# Changing a minibinder against Nocardia DprA

A tyrosine, followed in its loop by two prolines, is the landmark of this site on the DNA-processing protein DprA from Nocardia. Nearby lie a strand, a helix bearing leucines and arginines, and the start of the target chain. The binder is a 65-residue minibinder. Nothing here is measured: every structure and every effect on binding is a model's prediction.

Target sequence: MRGSARLDTLTGRAITVTGSRAATGYGRTVTGRFAAELTTLGWNVVAGSAYGVAAAAHKAALAEHGSPVAVLAAGIDVAHPPGHSGLLATIATSGLLVSEYPPGTSVTRARRRAQTRLLAALSRAVLIIESTPGGEPAAIAAHAVRHRVPVFAVPGPVTSATTALPHELIATGRARLIISGRDIHHFLR

Starting design: MPKPKKVGKTLVYEVDLDDPEEVEAANEVLENIGDYEGVESLQFKVRKNGREFPLPVLSDELLKN

Modelled complex:
């Protein structure tokens, strides 16, 4: 771990926000709104370091002066993706960088897949914004369901490939449909 | 309450993230890492939601030398 925030940031009020790396305009807007609402309500945003939904969640939490947690599939001294070196440095200043790997460890596909367990386990709940059924958010949701971590999902257009996972999880009772960050707060208290 | 355990030159500390007293004790280990003789690195073993994960620590105190 690395950052100005302490282990307290990982306790009690952490929520994992996950979704597509190729977020739609809708996905980015919803992520920004819900992450900001959750941050204002005292929740710590947890997300991976990827582009798309994860980046939008971190930026929104930082804009609300929150303490977000970035989970890395590399050592915490390795900026990945390279385009996020600035974002990760900002998170290290007011939040926390977390990895299960030693310093100097490079990113691999296997390590990106393995971190889905950490992203599900660190938090009181998982919020799914946008994903296809085969994406990393599907693995995070499966881990959360297995360990009885509540899963929340947002509605979207049925014509979009990125609503397939959220709608599947809702339809099968594996996720609760929400339309605001306040819905999550009221459910978790 | 868990105690720090030295494995070679690595200090290993177990912490249940659902236990506020263990979290506070772990934060104290982090803040006082320079007081541990012969330690070159720190790793937490965190427990949450029925899972255990290693959490290696990058600390300026341990990077001296």
């Amino acid at each position: 771990m690395r950052g100005s925030a302490r282990l307290d940031t990982l306790t009690g009020r952490a929520i994992t926000v996950t979704g597509s790396r190729a977020a739609t305009g809708y996905g980015r807007t919803v992520t920004g709104r819900f992450a900001a609402e959750l941050t204002t309500l005292g929740w710590n945003v947890v997300a991976g370091s990827a582009y798309g939904v994860a980046a939008a969640a971190h930026k929104a939490a930082l804009a609300e002066h929150g303490s977000p947690v970035a989970v890395l599939a590399a050592g915490i001294d390795v900026a990945h993706p390279p385009g996020h070196s600035g974002l990760l440095a900002t998170i290290a200043t007011s939040g926390l960088l977390v990895s299960e790997y030693p310093p100097g460890t490079s990113v691999t596909r296997a390590r990106r897949r393995a971190q889905t367990r950490l992203l599900a386990a660190l938090s009181r709940a998982v919020l799914i914004i946008e994903s296809t059924p085969g994406g990393e958010p599907a693995a995070i949701a499966a881990h959360a369901v297995r360990h009885r971590v509540p899963v929340f999902a947002v509605p979207g257009p049925v014509t979009s490939a990125t609503t397939a996972l959220p709608h599947e999880l809702i339809a099968t009772g594996r996720a609760r449909l929400i339309i605001s960050g306040r819905d999550i707060h009221h459910f978790l208290r | 309450m868990p105690k720090p355990k030295k494995v070679g030159k690595t200090l290993v500390y177990e912490v249940d993230l659902d236990d506020p007293e263990e979290v506070e004790a772990a934060n104290e280990v982090l803040e006082n890492i320079g007081d541990y003789e012969g330690v070159e690195s720190l790793q937490f073993k965190v427990r949450k939601n029925g899972r255990e994960f290693p959490l290696p620590v990058l600390s300026d105190e341990l990077l001296k030398n």

Each trial changes the reference, meaning the best design so far.

## Trial 1: Pro56Leu

Binder Pro56, on strand 4, lies against target Glu100, Tyr101 and Pro102, and its backbone hydrogen-bonds to target Met1. The Pro56Leu variant is predicted to bind less strongly. Leucine supplies the backbone NH that proline lacks and pairs with target Ser99, but it loses Glu100. Binder Asn49 also loses its bonds to target Ala121 and Ser123, so the losses may outweigh the new pairing.

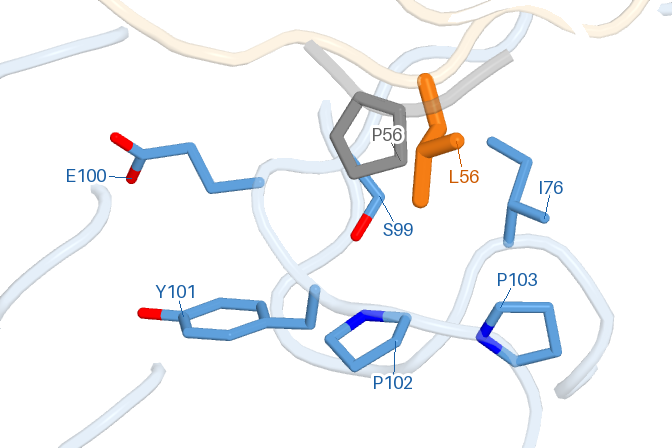
Pro56Leu beside target Ser99 to Pro103, with the old side chain gray, the new one orange and target residues blue. Dashes in these pictures mark polar contacts in a single prediction; a bond that most other predictions lack is treated as absent in the text.

## Trial 2: Glu24Leu, Leu30Ala, Phe53Ala, Pro56Ala

On binder helix 1, Glu24 forms a salt bridge with target Arg6 and Leu30 grazes target Met1. Phe53 covers target Arg117, Leu118 and Ala121, while Pro56 meets the tyrosine loop. In silico, these changes should lower affinity sharply. No reliable binding position emerges, plausibly because a charge pair and much nonpolar surface disappear together.

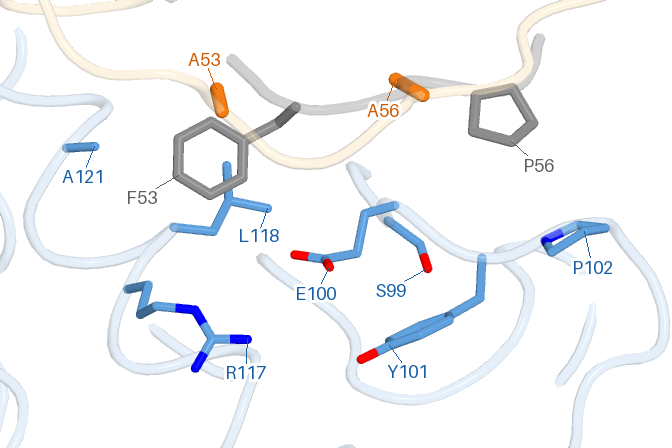
Pro56Ala and Phe53Ala, laid onto the earlier design's pose, near target Tyr101 and Leu118.

## Trial 3: Pro54Lys, Pro56Trp

Both prolines, on binder strand 4, touch target Glu100, and Pro56 also reaches Tyr101 and Pro102. Here the predicted binding is stronger than that of the reference, and both changes are kept.

The binder shifts. Trp56 pairs its backbone with target Ser99 and spreads over Ile76 and Glu100 to Pro103, whereas Lys54 makes only glancing contact. Binder Lys48 gains a bond to the backbone of target Leu10. Leucine also paired with Ser99, so the broad indole ring, well suited to stacking against prolines, is a likelier explanation, though neither change is tested alone.

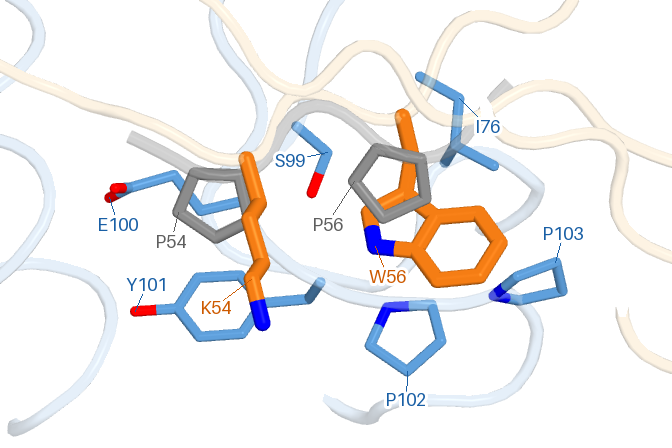
Pro56Trp and Pro54Lys beside target Ile76 and Ser99 to Pro103.

## Trial 4: Leu17Pro, Arg51Trp, Leu55Phe

Leu17, in a binder loop, touches target Leu7 and Thr11. On strand 4, Arg51 hydrogen-bonds to target His147 and Leu55 meets target Leu118. With these changes, the binder is expected to hold the target far less firmly. It has no dependable placement; proline may distort the loop, and the two rings may crowd the strand.

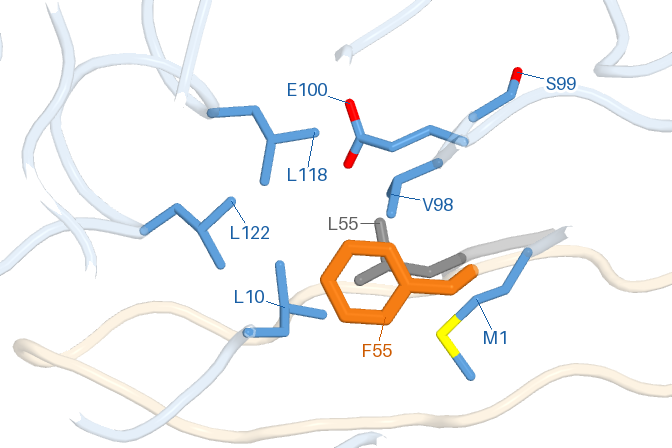
Leu55Phe among target Leu10, Val98, Leu118 and Leu122.

## Trial 5: Leu17Asn, Phe44Tyr, Leu55Thr, Val57Leu

Binder Leu17 and Phe44, the latter on strand 3, share target Leu7. Leu55 touches target Leu118, and Val57 skims the target strand around Leu97. The computed verdict is a badly impaired binder. The complex is too uncertain to read, but adding polar groups at greasy contacts is a plausible cause.

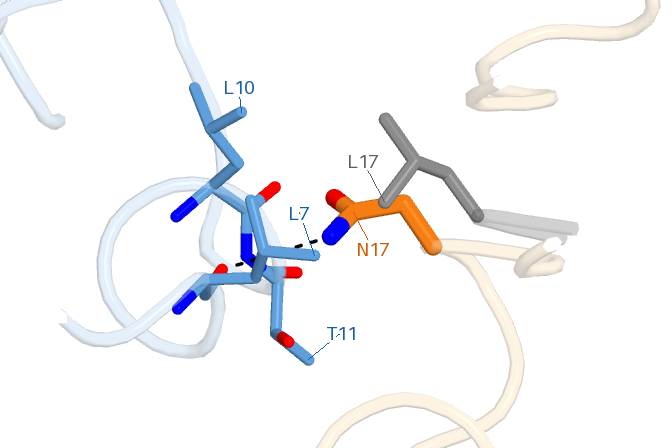
Leu17Asn near target Leu7, Leu10 and Thr11.

## Trial 6: Ala26Lys, Lys48Phe, Phe53Trp

Binder Ala26 just reaches target Leu7, Lys48 bonds to the backbone of target Leu10 and touches Leu122, and Phe53 rests on target Leu118 and Ala121. This variant is predicted to bind much less strongly. No trustworthy arrangement is found. Phenylalanine cannot make the lysine's hydrogen bond, and the other larger side chains may not fit.

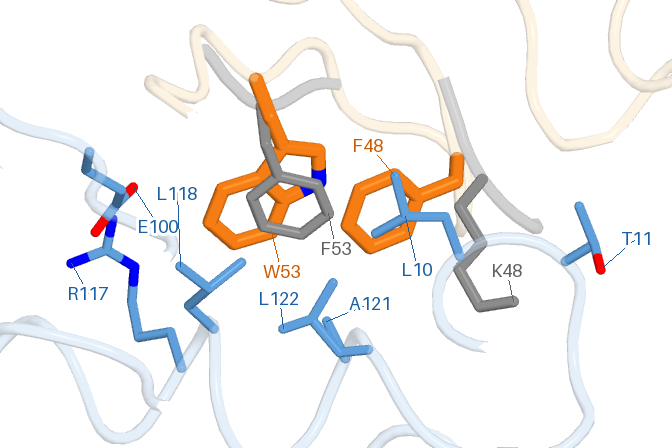
Phe53Trp and Lys48Phe near target Leu10, Leu118, Ala121 and Leu122.

## Trial 7: Asn27Phe, Leu55Phe

Asn27, on binder helix 1, touches target Arg6 and hydrogen-bonds to the backbone of Leu7; Leu55 contacts target Leu118. In silico, the pair should cut affinity steeply. Phe55 reaches further, adding target Leu10, Val98 and Leu122, but Phe27 cannot keep the hydrogen bond, and binder Glu24 loses its salt bridge. The extra nonpolar contact apparently fails to compensate.

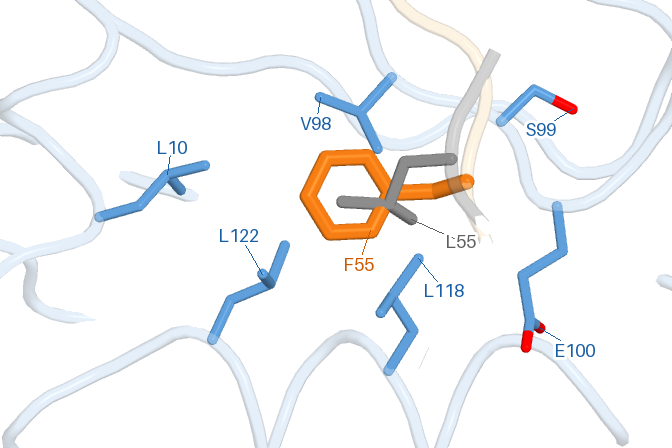
Leu55Phe facing target Leu10, Val98, Leu118 and Leu122.

## Trial 8: Ile33Val, Leu58Ala, Ser59Thr

Binder Ile33 has no lasting target contact, Leu58 on strand 4 touches target Ile76, and Ser59 in the following loop brushes target Ala92. Binding is computed to be stronger than the reference's, and all three changes carry forward.

Ala58 keeps Ile76 and gains side-chain contact and a backbone hydrogen bond with target Leu97. A smaller side chain may let the strands close up. Val33 stays off the interface and Thr59 touches it lightly, but their contributions cannot be separated.

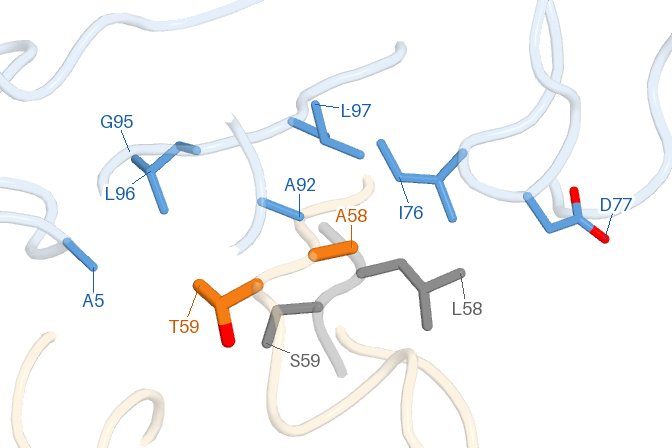
Leu58Ala and Ser59Thr near target Ile76, Ala92 and Leu97.

## Trial 9: Glu52Asp

Glu52, on binder strand 4, makes no persistent contact with the target. With Glu52Asp, the modelled binder holds about as firmly, and the reference stands. Asp52 also stays clear and keeps the same charge, which would explain the indifference.

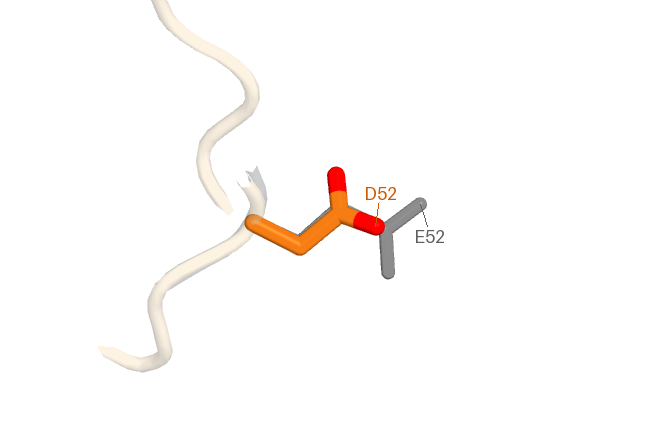
Glu52Asp, with no target residue close enough to draw.

## Trial 10: Pro2Ser, Glu31Asp, Lys45Leu, Glu52Asp

Of these binder residues, only Glu31 on helix 1 engages the target, through a salt bridge with Arg6. The predicted verdict is an improved binder, which becomes the reference.

The shorter Asp31 hydrogen-bonds instead to the backbone of target Ser4, and the other three stay off the interface. Binder Glu24 loses both its bridge to target Arg6 and its unfavorable proximity to Asp8, while Phe53 regains target Arg117. This rearrangement may help, though no single change can take the credit.

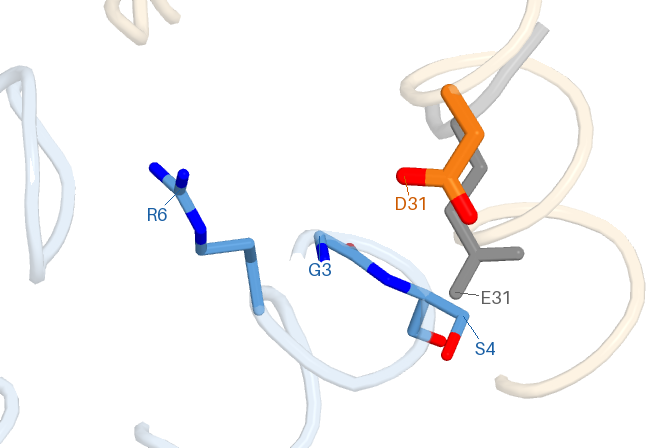
Glu31Asp beside target Gly3, Ser4 and Arg6.

## Trial 11: Leu17Met, Ala26Val, Phe44Trp, Leu55Met

Binder Leu17 touches target Thr11, Phe44 and more faintly Ala26 touch target Leu7, and Leu55 meets target Leu118. The variant is expected to bind far more weakly. Trp44 adds target Leu10 and Met55 adds Val98 and Leu122, yet binder Asn27 loses its bonds to target Leu7 and Asp8, and Lys48 its bond to Leu10. Added bulk may push these polar partners apart.

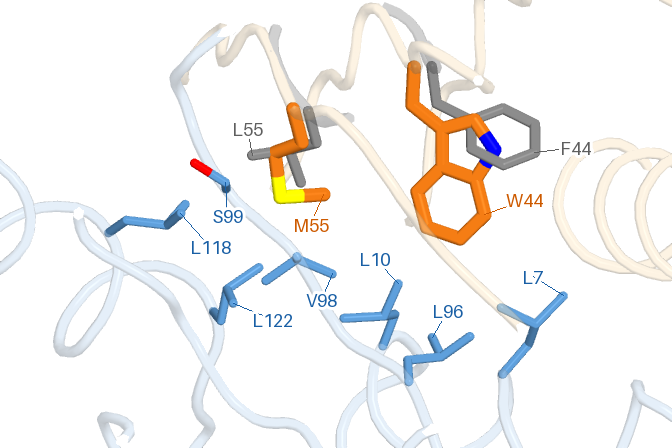
Leu55Met and Phe44Trp among target Leu7, Leu10, Val98 and Leu118.

## Trial 12: Glu61Gln

Glu61, on binder helix 2, only grazes target Arg2. In silico, Glu61Gln should raise affinity, and it is kept. Gln61 has no regular target contact. Elsewhere, binder Leu17 gains target Leu10, Asn27 settles against Leu7 and Asp31 adds a bond to Ser4, while Trp56 leaves Ile76. The contacts do not show why removing this charge helps.

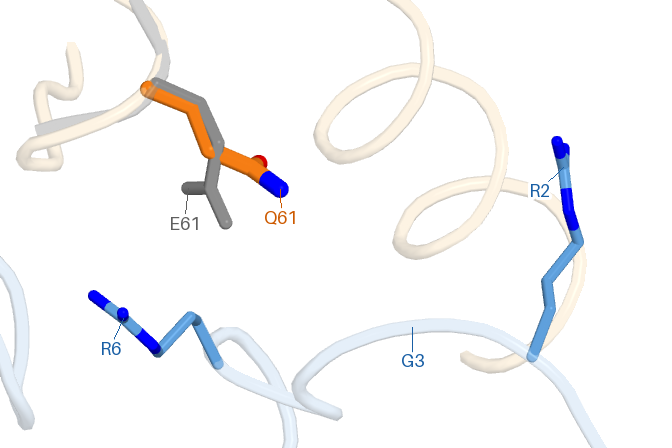
Glu61Gln near target Arg2, Gly3 and Arg6.

## Trial 13: Leu17Ile, Glu24Ile, Phe53Tyr, Ala58Val

Binder Leu17 touches target Leu10, and Glu24 is now free of the target. Phe53 spans target Arg117, Leu118 and Ala121, while Ala58 pairs with target Leu97. Predicted binding falls far below that of the reference. Val58 preserves the pairing, but Ile17 moves to target Thr11, Tyr53 loses Arg117, and binder Asn27 and Asp31 each lose a hydrogen bond. These scattered losses may add up.

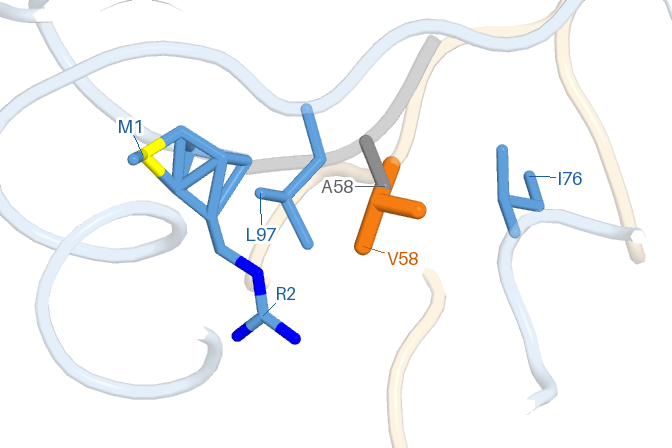
Ala58Val between target Ile76 and Leu97.

## Trial 14: Asp31Glu, Ala58Gln, Asp60Asn

Binder Asp31 bonds to target Ser4, and Ala58 to target Leu97. Asp60, on helix 2, forms a salt bridge with target Arg6 and a backbone bond with Ala92. With these changes, the binder is expected to grip less firmly. Gln58 keeps its contacts, but neutral Asn60 loses both interactions, and Glu31 abandons Ser4 for Arg6. The predictions seem to prefer Arg6 paired with position 60.

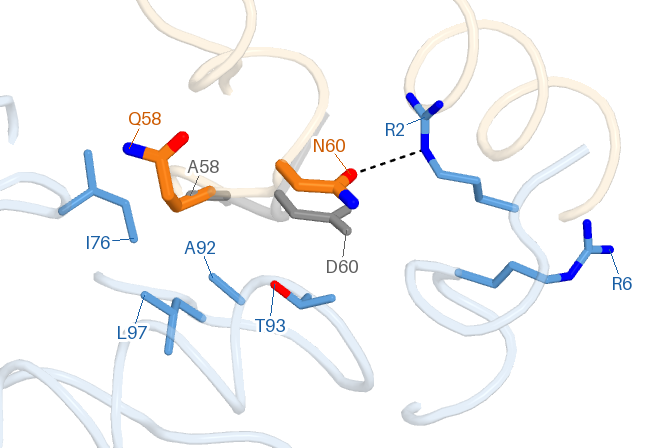
Ala58Gln and Asp60Asn near target Arg6, Ala92, Thr93 and Leu97.

## Trial 15: Trp56Tyr, Ala58Gly, Thr59Lys

Binder Trp56 covers target Glu100 to Pro103, Ala58 touches target Ile76 and Leu97, and Thr59 lies against target Arg6. The computed verdict is an impaired binder. Tyr56 keeps the same partners, and Lys59 bonds to the target backbone at Ala92, Thr93 and Gly95. Gly58, however, retains only its backbone bond, and binder Asn27 loses several contacts, which together may explain the decline.

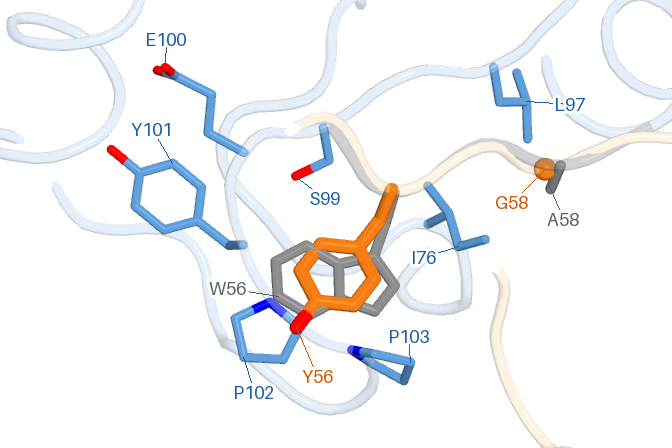
Trp56Tyr and Ala58Gly along target Leu97 and Ser99 to Pro103.

## Trial 16: Phe53Glu, Ala58Ser

Binder Phe53 shields target Arg117, Leu118 and Ala121, and Ala58 adjoins target Ile76 and Leu97. This variant is predicted to bind much less strongly. Ser58 keeps alanine's contacts. Glu53 gains a salt bridge with Arg117 but loses Ala121 and sits near the like charge of target Glu100, so the patch appears to suit a nonpolar ring better.

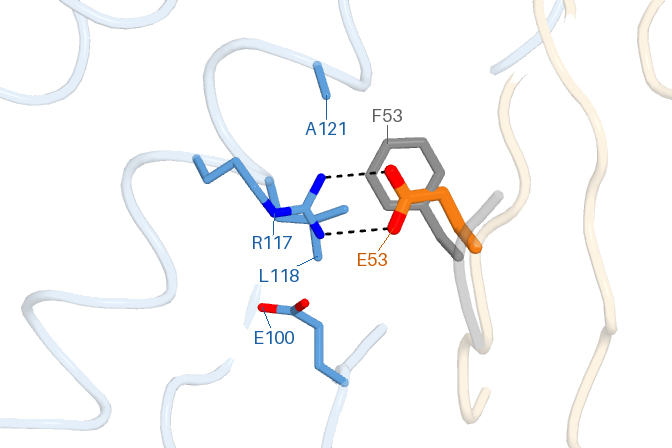
Phe53Glu near target Glu100, Arg117, Leu118 and Ala121.

## Trial 17: Glu28Leu, Trp56Ile

Glu28, on binder helix 1, brushes target Arg2, and Trp56 lies across the target's tyrosine loop. In silico, these changes should reduce affinity greatly. Leu28 makes no stable contact. Ile56 keeps the backbone bond to target Ser99 and touches Ile76, but gives up Glu100 to Pro103, suggesting again that backbone pairing alone is insufficient.

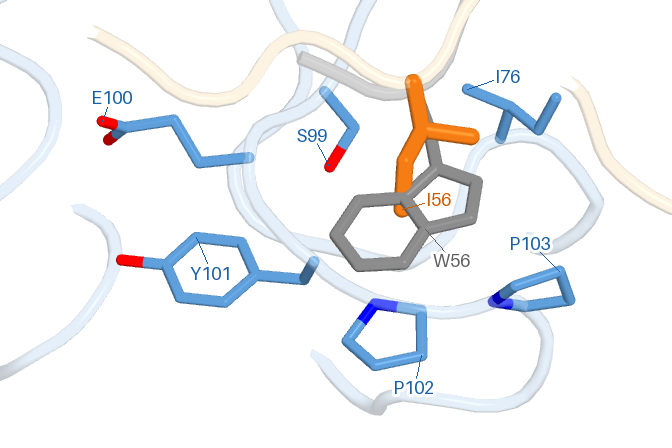
Trp56Ile beside target Ile76 and Ser99 to Pro103.

## Trial 18: Leu30Glu, Arg51Lys, Phe53Ala, Asp60Leu

Binder Leu30 touches target Arg6, with which Asp60 forms its salt bridge. Arg51 bonds to target His147, and Phe53 covers the helix around target Leu118. Binding is predicted to be far weaker than the reference's. No convincing complex forms, perhaps because the ring and the salt bridge are removed at once.

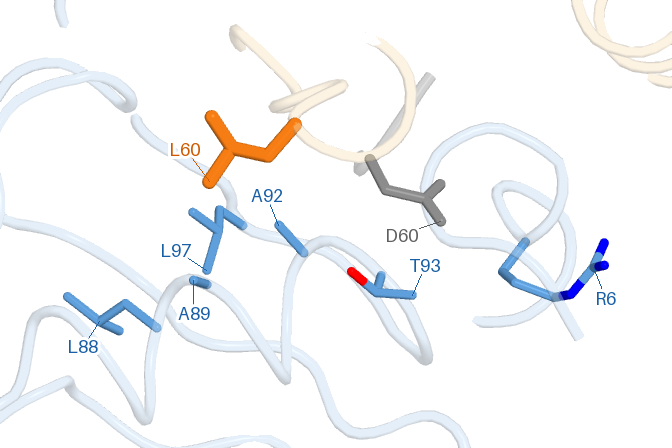
Asp60Leu near target Arg6, Ala92 and Thr93.

## What this target wants

The best design is the reference from trial 12, predicted to bind far better than the start and with a confidently modelled interface. It carries Pro2Ser, Glu31Asp, Ile33Val, Lys45Leu, Glu52Asp, Pro54Lys, Pro56Trp, Leu58Ala, Ser59Thr and Glu61Gln.

Final design: MSKPKKVGKTLVYEVDLDDPEEVEAANEVLDNVGDYEGVESLQFLVRKNGRDFKLWVATDQLLKN

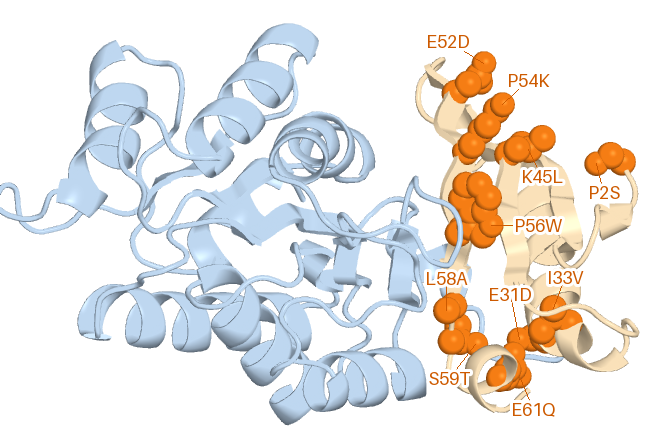
The final complex, with the target pale blue, the binder pale orange and the side chains that differ from the start as orange spheres.

The predictions favor a binder strand that pairs with target Leu97 and Ser99, with tryptophan at position 56 over the tyrosine loop and alanine at 58. Binder Phe53 and Leu55 suit the nonpolar patch around target Leu118, while Leu17, Val23 and Phe44 cover target Leu7, Leu10 and Thr11.

Around this core, they favor well-placed polar groups: binder Asn27 for target Arg6 to Asp8, Asp31 for Ser4, Lys48 for the Leu10 backbone, Arg51 for His147 and Asp60 for Arg6. Neutral glutamine is preferred to glutamate at binder position 61.

They disfavor aliphatic side chains at 56, loss of the phenylalanine at 53, and extra bulk that costs hydrogen bonds. Most changes are tested in groups, so these preferences are firmer as a pattern than at any one position.